Editing a minibinder against a FeoA family protein

Target sequence: MKNKTSGTEFENNGENEDITYSSTIRKKVSVMDFGEYGEIVDIDNSLRGRVAGMGIRVRKTLKMITKQPVKGPVVVVVDESQISLGLDMAEKIKVEVKR

Starting binder sequence: GLSEKEILKELAKLISKELGVKVLSVEIKLDEDGNLLEMKVKMKKGKRPGPYEEKEEGKFNVKVSKKDIEKVVESFVKAVQ

Co-folded model of the target and the binder:
Amino acid sequence: MKNKTSGTEFENNGENEDITYSSTIRKKVSVMDFGEYGEIVDIDNSLRGRVAGMGIRVRKTLKMITKQPVKGPVVVVVDESQISLGLDMAEKIKVEVKR
Amino acid sequence: GLSEKEILKELAKLISKELGVKVLSVEIKLDEDGNLLEMKVKMKKGKRPGPYEEKEEGKFNVKVSKKDIEKVVESFVKAVQ
Repeated sequence: MKNKTSGTEFENNGENEDITYSSTIRKKVSVMDFGEYGEIVDIDNSLRGRVAGMGIRVRKTLKMITKQPVKGPVVVVVDESQISLGLDMAEKIKVEVKR
Repeated sequence: GLSEKEILKELAKLISKELGVKVLSVEIKLDEDGNLLEMKVKMKKGKRPGPYEEKEEGKFNVKVSKKDIEKVVESFVKAVQ
């Protein structure tokens, strides 16, 4: 047992322990990378009514499909529909992306 | 600084040591600035199979770094005792 500099009680084969690690990043849609997806968790109040009809609501999954290299609109998928969002709208929607 | 993977491993190690438990999973939620918003830890006491204990620590408004790891663990341990 133990006495390693790590101070762990685990056997020395701790690298094979079945510890599950996960992290989630809350980020604006405007800064998502290509291919990322996550659950929508926040939509600015000024935008909420405008985007609800497009299927953009809290708890929906959003996937980033394309973004322009220079401050252009982004294209996302929500409920199998492709939606083009201006950068100003994409900055007001936040998702949680698992890593 | 430490990578996110190294931070998660250090969190699990310190929590296991401070509480005398076997850590089964560590989940963290960060904002885009790297501040820790939430942490959930699954753990069990002793070595034999048994029911899990899942503890969720409150929100932290600090970036996750080596110095902050010790503070996060201290707060978590205090909250679950």

The site centred on a target strand running from Thr20 to Lys28, with Glu96 and Arg99 nearby. The binder's first strand paired with it through backbone hydrogen bonds, while the binder's first helix lay against target Tyr21. Every structure and binding effect described here was computed, not measured. Edits always name binder residues, and the working design is the best one reached at each point, initially the starting binder.

Design 1 combined p.Glu4Asp and p.Ser16Lys in the first helix. Glu4 had hydrogen-bonded to target Ser23 and formed a salt bridge with target Arg99, while Ser16 had touched target Phe10. Against the working design, the variant won on predicted affinity, and both edits were kept. The pose shifted, and Asp4 retained both polar links while also packing against Ser23. Lys16 found no lasting partner. The shorter acid may have fitted more snugly, though neither edit was tested alone.

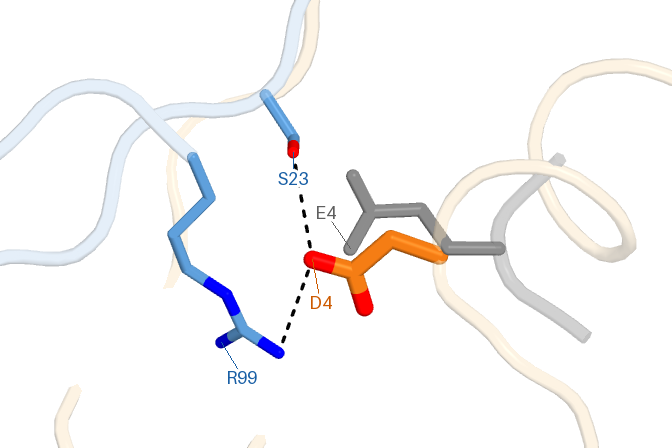
The p.Glu4Asp edit beside target Ser23 and Arg99, with the old side chain gray, the new one orange and target residues blue. Dashes in these pictures mark polar contacts in a single prediction; the text goes by what most predictions agree on, which may be fewer bonds.

Design 2 paired p.Val26Phe with p.Pro49Glu. Val26 had made backbone hydrogen bonds to target Thr20 and Ser22 and rested on target Tyr21, whereas Pro49, in a loop, had no regular contact. Relative to the working design, the variant was predicted to bind far worse and was dropped. No reliable pose emerged. A bulky ring may have crowded the paired strands, or losing proline may have loosened the loop.

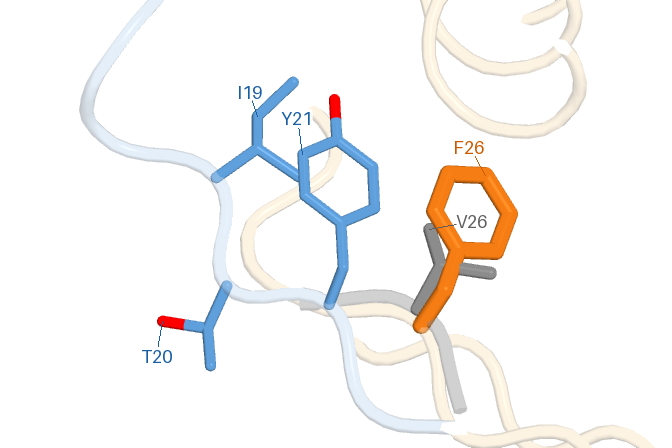
The p.Val26Phe edit with target Ile19, Thr20 and Tyr21.

Design 3 introduced p.Leu8Met and p.Lys29Leu. Leu8 had leaned on target Tyr21. Lys29, on the pairing strand, had formed a salt bridge with target Glu96 but sat near the like charge of target Arg26. By the prediction, this pair was a gain for binding, and it entered the working design. In a shifted pose, Met8 spread across target Tyr21, Ser22 and Ser23, and Leu29 lay against target Thr24, Arg26 and Glu96. Broader packing and relief of repulsion plausibly outweighed the lost salt bridge and the lost contacts of binder Ala12 and Glu27.

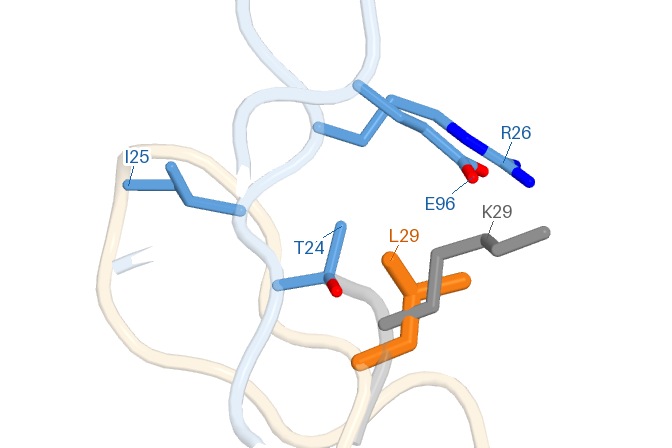
The p.Lys29Leu edit with target Thr24, Ile25, Arg26 and Glu96.

Design 4 carried p.Lys9Gly and p.Leu37Lys. Helical Lys9 had packed against target Tyr21, and Leu37, on the second strand, against target Arg26. The variant's modelled engagement with the target faded, so it was set aside. Gly9 only grazed Tyr21, and Lys37 made no persistent contact. Either edit could have been responsible, since glycine removes packing surface and weakens helices, while lysine brings positive charge toward an arginine.

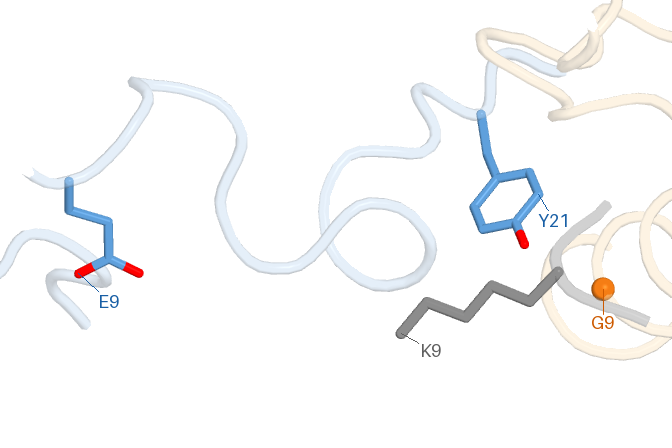
The p.Lys9Gly edit with target Glu9 and Tyr21.

Design 5 joined p.Lys9Ile to p.Glu32Leu. Lys9 had rested on target Tyr21. Glu32, in a loop, had hydrogen-bonded to the backbone of target Arg26 and Lys28, packed against target Lys27 and Lys28, and formed a salt bridge with the latter. For this pair, predicted binding held about steady, and the working design stayed. Ile9 still covered Tyr21, while Leu32 exchanged the polar links for packing on target Ile25 and Lys27. Nonpolar contact may have compensated for those links.

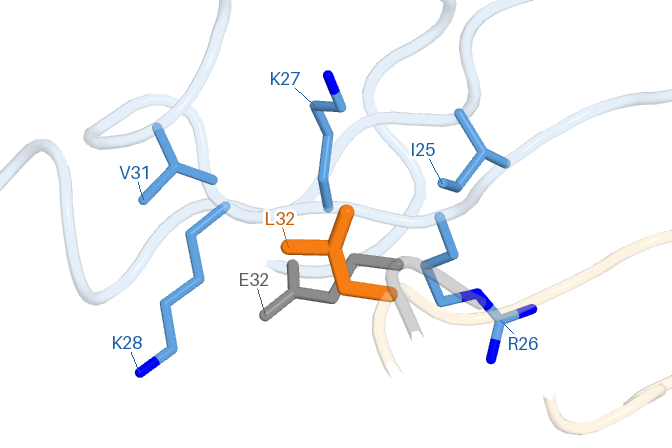
The p.Glu32Leu edit with target Ile25, Arg26, Lys27, Lys28 and Val31.

Design 6 made the helix edits p.Lys5Glu and p.Lys9Met. Lys5 had only brushed target Tyr21, while Lys9 had packed against it. Against the working design, the variant roughly tied on computed affinity and was not adopted. Glu5 had no stable contact, and Met9 maintained the packing. Position 9 seemed to need a carbon-rich side chain against the ring more than a positive charge.

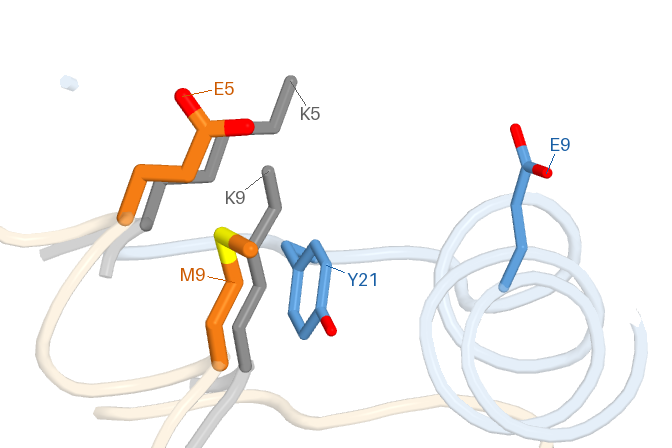
The p.Lys9Met and p.Lys5Glu edits with target Glu9 and Tyr21.

Design 7 placed p.Leu24Met and p.Glu27Leu on the pairing strand. Leu24 had bonded to target Thr20 backbone to backbone, and Glu27 had scarcely reached target Ser22. Relative to the working design, the variant was expected to bind about the same, so neither edit was kept. The contacts were unchanged, probably because neither side chain contributed much to the interface.

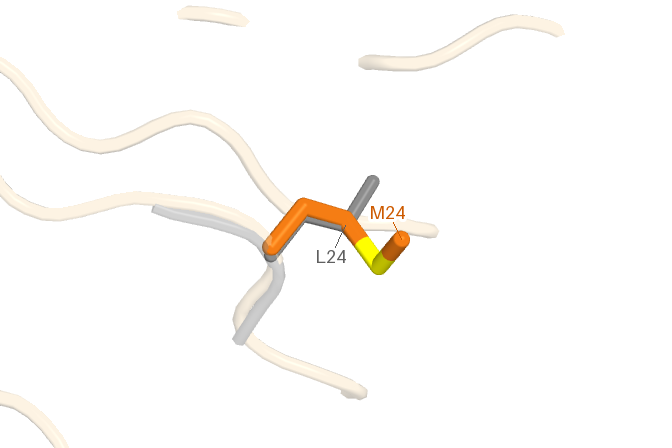
The p.Leu24Met edit, with no target residue near enough to be drawn.

Design 8 combined p.Leu29Glu and p.Leu37Asn. Leu29 had packed against target Thr24, Arg26 and Glu96, and Leu37 against the same arginine. As modelled, the pair was a large loss for binding and was discarded. Glu29 gained a salt bridge to Arg26 but left Thr24 and sat near the negative Glu96. Asn37 hardly met Arg26, and binder Glu32 lost its salt bridge to target Lys28. The new charge pair apparently could not repay the repulsion and reduced packing.

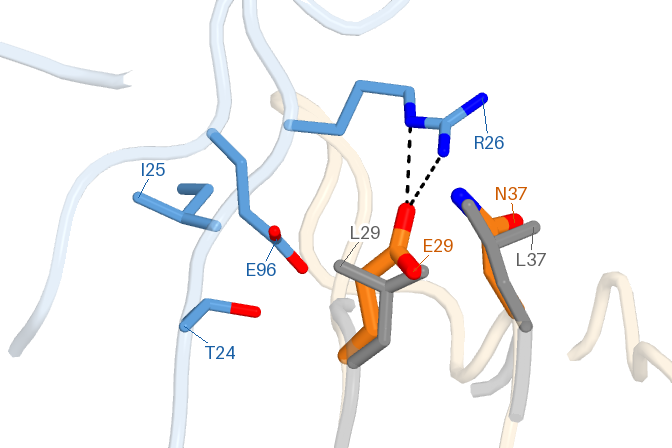
The p.Leu29Glu and p.Leu37Asn edits with target Thr24, Ile25, Arg26 and Glu96.

Design 9 carried p.Gly58Glu in the third strand and p.Asp68Asn in a loop. Neither original residue had touched the target consistently. The variant's predicted engagement with the target intensified, and it became the working design. The new residues also lacked steady contacts, so the interface did not explain the gain. Replacing a flexible glycine might have steadied the binder's own sheet.

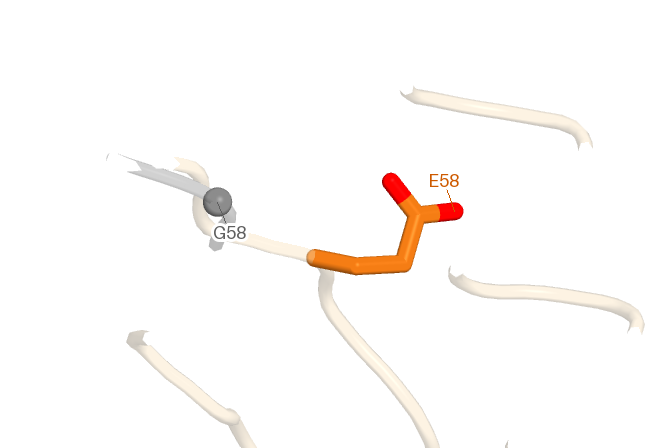
The p.Gly58Glu edit, with the old binder laid onto the new pose and no target residue near enough to be drawn.

Design 10 paired p.Lys5Leu with p.Glu57Lys. Lys5 had skimmed target Tyr21, and Glu57, in the third strand, had no regular target partner. For these edits, computed binding was essentially level, and they were not retained. Leu5 now packed against Tyr21, while Lys57 remained uninvolved. Extra contact at this edge of the ring seemed to add little.

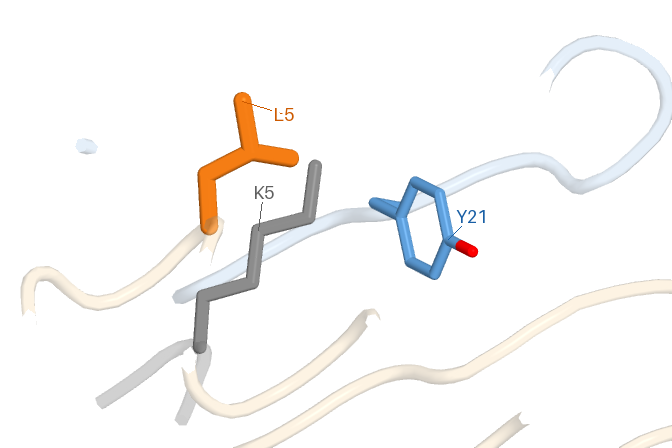
The p.Lys5Leu edit with target Tyr21.

Design 11 altered neighbouring loop residues with p.Arg48Lys and p.Pro49Val. Neither had held a contact with the target. Against the working design, the variant came out about even on predicted affinity and was left behind. The replacements made no lasting contacts either. Proline thus appeared dispensable here, which pointed toward Phe26 as the problem in design 2, although glutamate at 49 was not cleared.

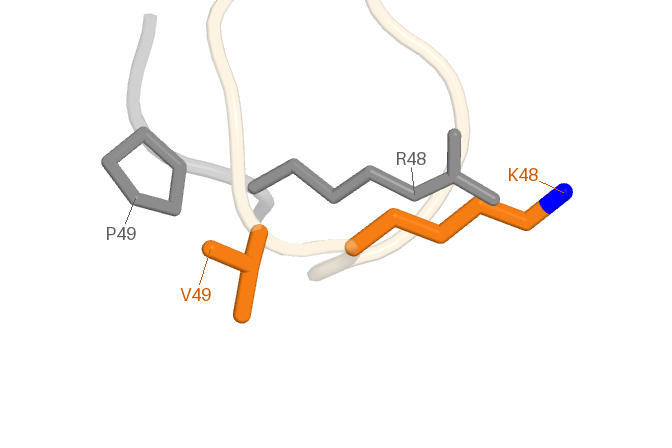
The p.Arg48Lys and p.Pro49Val edits, with the old binder laid onto the new pose and no target residue near enough to be drawn.

Design 12 introduced p.Leu24Ile and p.Ser25Ala. Leu24 had made a backbone hydrogen bond to target Thr20, and Ser25 had packed against that residue. Relative to the working design, modelled binding was much the same, and the edits went no further. Ile24 preserved the bond, Ala25 lightly touched target Ile19 and Thr20, and binder Glu10 picked up contact with target Phe10. This end of the strand seemed tolerant of modest changes.

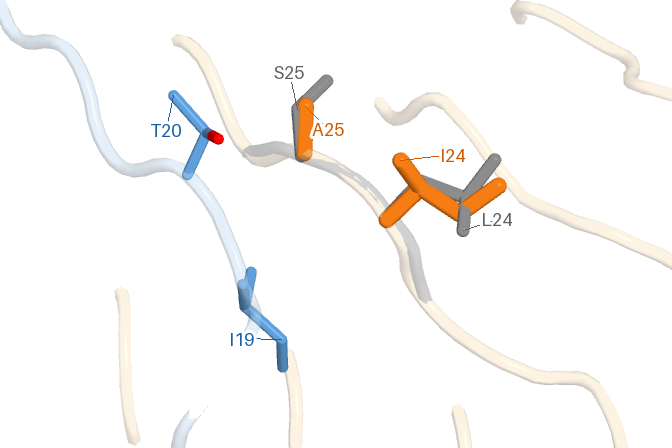
The p.Leu24Ile and p.Ser25Ala edits with target Ile19 and Thr20, the old binder laid onto the new pose.

Design 13 carried p.Leu30Glu and p.Leu37Phe. Leu30 had made backbone hydrogen bonds to target Thr24 and Arg26, while Leu37 by now only grazed Arg26. The prediction made this a major loss for binding, and it was rejected. Glu30 kept the backbone bonds, touched target Ile25 and formed a salt bridge with target Arg99, while Phe37 remained marginal. However, binder Glu32 lost its backbone bond to Arg26 and its salt bridge to target Lys28. Replacing the leucines may have disturbed the packing that positioned this end of the strand.

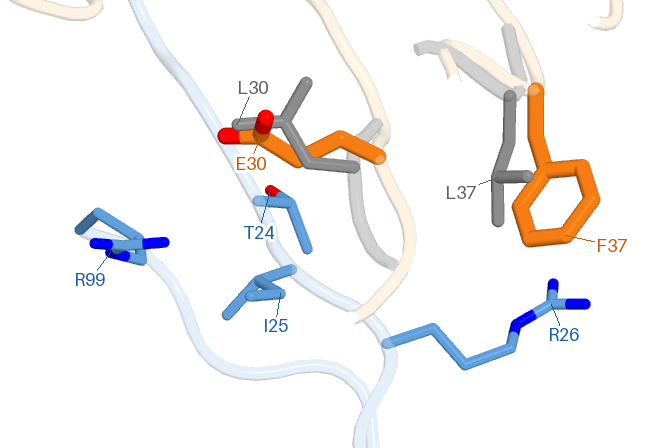
The p.Leu30Glu and p.Leu37Phe edits with target Thr24, Ile25, Arg26 and Arg99.

Design 14 joined p.Met8Leu to p.Val26Asn. Met8 had spanned target Tyr21, Ser22 and Ser23, and Val26 had packed on Tyr21 while pairing with the backbone of target Thr20 and Ser22. The variant's computed engagement with the target weakened, and the working design stood. Leu8 no longer reached Ser23, whereas Asn26 kept valine's contacts. The shorter reach of leucine could have mattered, as could asparagine's polarity and poorer fit to a strand.

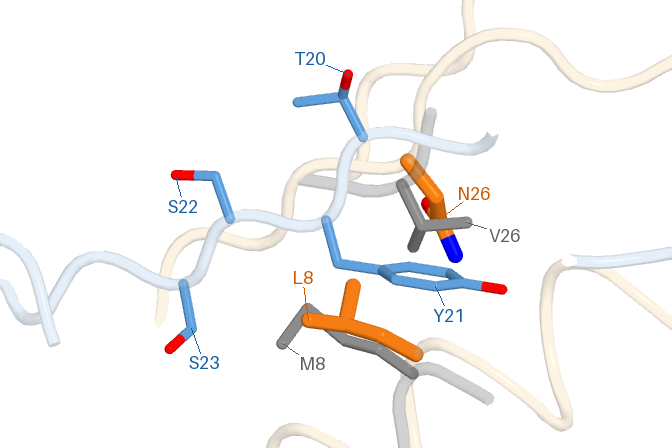
The p.Val26Asn and p.Met8Leu edits with target Thr20, Tyr21, Ser22 and Ser23.

Design 15 combined p.Leu24Phe and p.Leu29Ser. Leu24 had paired with the backbone of target Thr20, and Leu29 had covered target Thr24, Arg26 and Glu96. For this variant, predicted binding was lower, so it was not kept. Phe24 held the backbone bond, and Ser29 replaced packing with hydrogen bonds to Arg26 and Glu96. Binder Glu38 formed a salt bridge with Arg26 but approached Glu96, and binder Glu32 lost its polar links to Arg26 and target Lys28. Serine was probably too small to fill leucine's place.

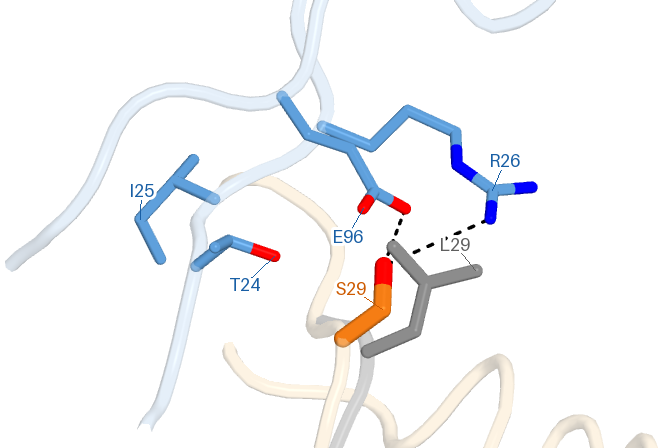
The p.Leu29Ser edit with target Thr24, Ile25, Arg26 and Glu96.

Design 16 introduced p.Glu27Pro and p.Glu32Pro. Glu27 had just reached target Ser22, while Glu32 had polar links to target Arg26 and Lys28 and packed on target Lys27. Against the working design, the variant lost heavily on predicted affinity and was dropped. Pro27 still brushed Ser22, and Pro32 only packed on target Ile25 and Lys27. Binder Val26 lost its contact with target Tyr21 and its backbone bond to Ser22. Proline lacks a backbone NH and distorts strands. Since Leu32 had shed the same polar links in design 5 without an overall cost, disrupted strand pairing was the likelier cause.

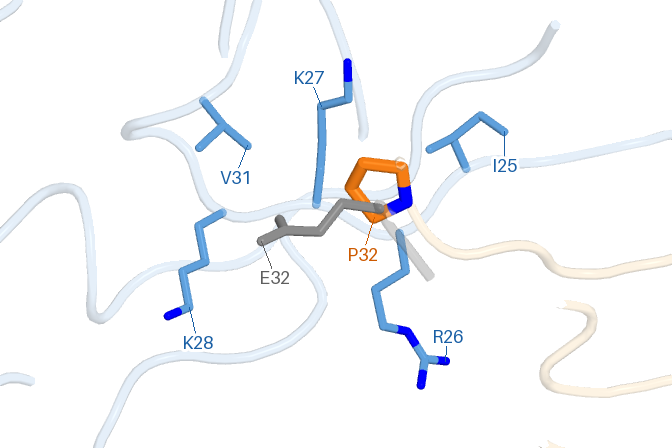
The p.Glu32Pro edit with target Ile25, Arg26, Lys27, Lys28 and Val31.

Design 17 paired p.Lys5Met with p.Leu29Glu. Lys5 had lain at the fringe of target Tyr21, and Leu29 against target Thr24, Arg26 and Glu96. Relative to the working design, the variant was predicted to bind much worse and was discarded. Met5 packed on Tyr21, and binder Glu32 gained contact with target Val31. Glu29 again left Thr24 and formed a salt bridge with Arg26 close to the like-charged Glu96. Because position 5 had tolerated other edits, Glu29, shared with design 8, was the probable cause.

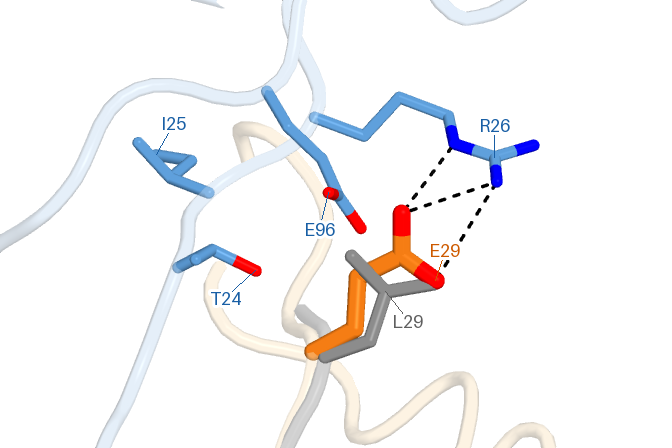
The p.Leu29Glu edit with target Thr24, Ile25, Arg26 and Glu96.

Design 18 carried p.Ile28Val and p.Leu29Lys. Ile28 had bonded to the backbone of target Ser22 and Thr24 and packed on target Ser23, while Leu29 had spanned target Thr24, Arg26 and Glu96. In the model, these edits were a loss for binding and were not adopted. Val28 kept isoleucine's contacts. Lys29 restored the original salt bridge to Glu96, but also the repulsion from Arg26, and packed only on Glu96. Either charge at 29 seemed to conflict with one member of this target pair.

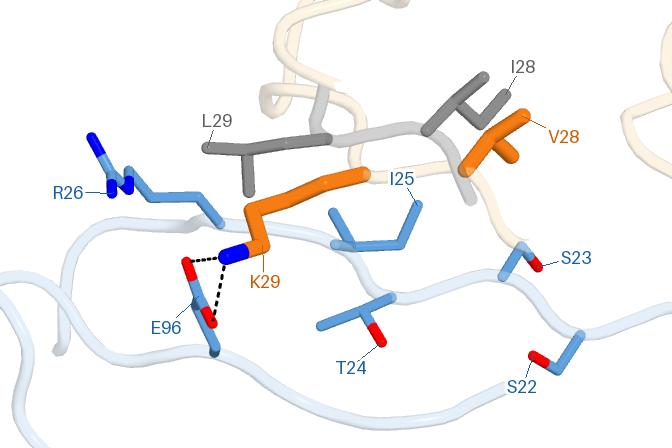
The p.Ile28Val and p.Leu29Lys edits with target Ser22 through Arg26 and Glu96.

Design 19 combined p.Met8Phe and p.Leu29Tyr. Met8 had lain along target Tyr21, Ser22 and Ser23, and Leu29 across target Thr24, Arg26 and Glu96. The variant's predicted engagement with the target fell sharply, and it was set aside. Phe8 touched the same residues as methionine, but Tyr29 lost Arg26, and binder Glu32 lost its salt bridge to target Lys28. One or both rings may have been too bulky and rigid for these spaces.

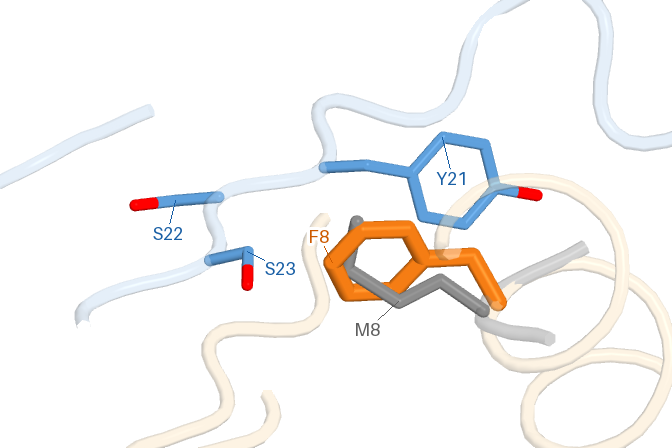
The p.Met8Phe edit with target Tyr21, Ser22 and Ser23.

The best overall was design 9, which carried p.Glu4Asp, p.Leu8Met, p.Ser16Lys, p.Lys29Leu, p.Gly58Glu and p.Asp68Asn. It was predicted to bind far better than the starting binder, with a confidently modelled interface.

Final binder sequence: GLSDKEIMKELAKLIKKELGVKVLSVEILLDEDGNLLEMKVKMKKGKRPGPYEEKEEEKFNVKVSKKNIEKVVESFVKAVQ

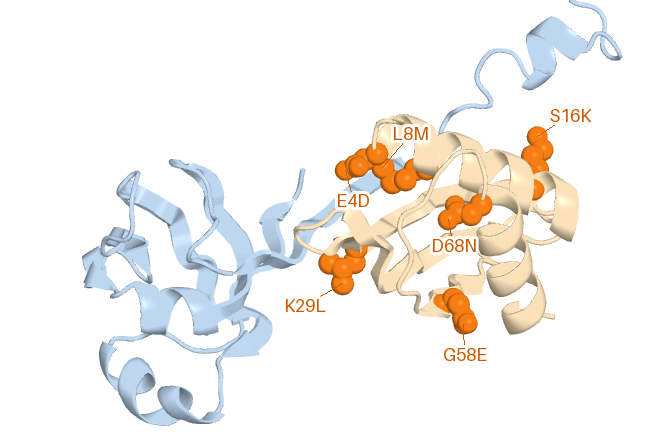
The whole final complex, with the target pale blue, the binder pale orange and side chains that differ from the start as orange spheres.

For this target, the predictions favored an unbroken binder strand, with positions 24, 26, 28 and 30 hydrogen-bonded to the target backbone between Thr20 and Arg26. They favored valine at 26, isoleucine or possibly valine at 28, and leucine at 30, while 24 accepted several aliphatic residues. The clearest preference was for leucine at 29, an uncharged, medium-sized side chain lying across target Thr24, Arg26 and Glu96. Designs with a charged, small polar or aromatic residue there all fared worse.

On the binder helix, the predictions favored aspartate at 4 toward target Ser23 and Arg99, flexible methionine at 8 along target Tyr21 to Ser23, and enough side chain at 9 to cover Tyr21. Binder position 32 accepted glutamate or leucine, and 37 was best left as leucine. Because edits came in pairs, these preferences remained inferences. They argued against proline in the pairing segment, glycine at 9, aromatic rings at 8, 26 or 29, and salt bridges gained at the expense of packing or beside a like charge.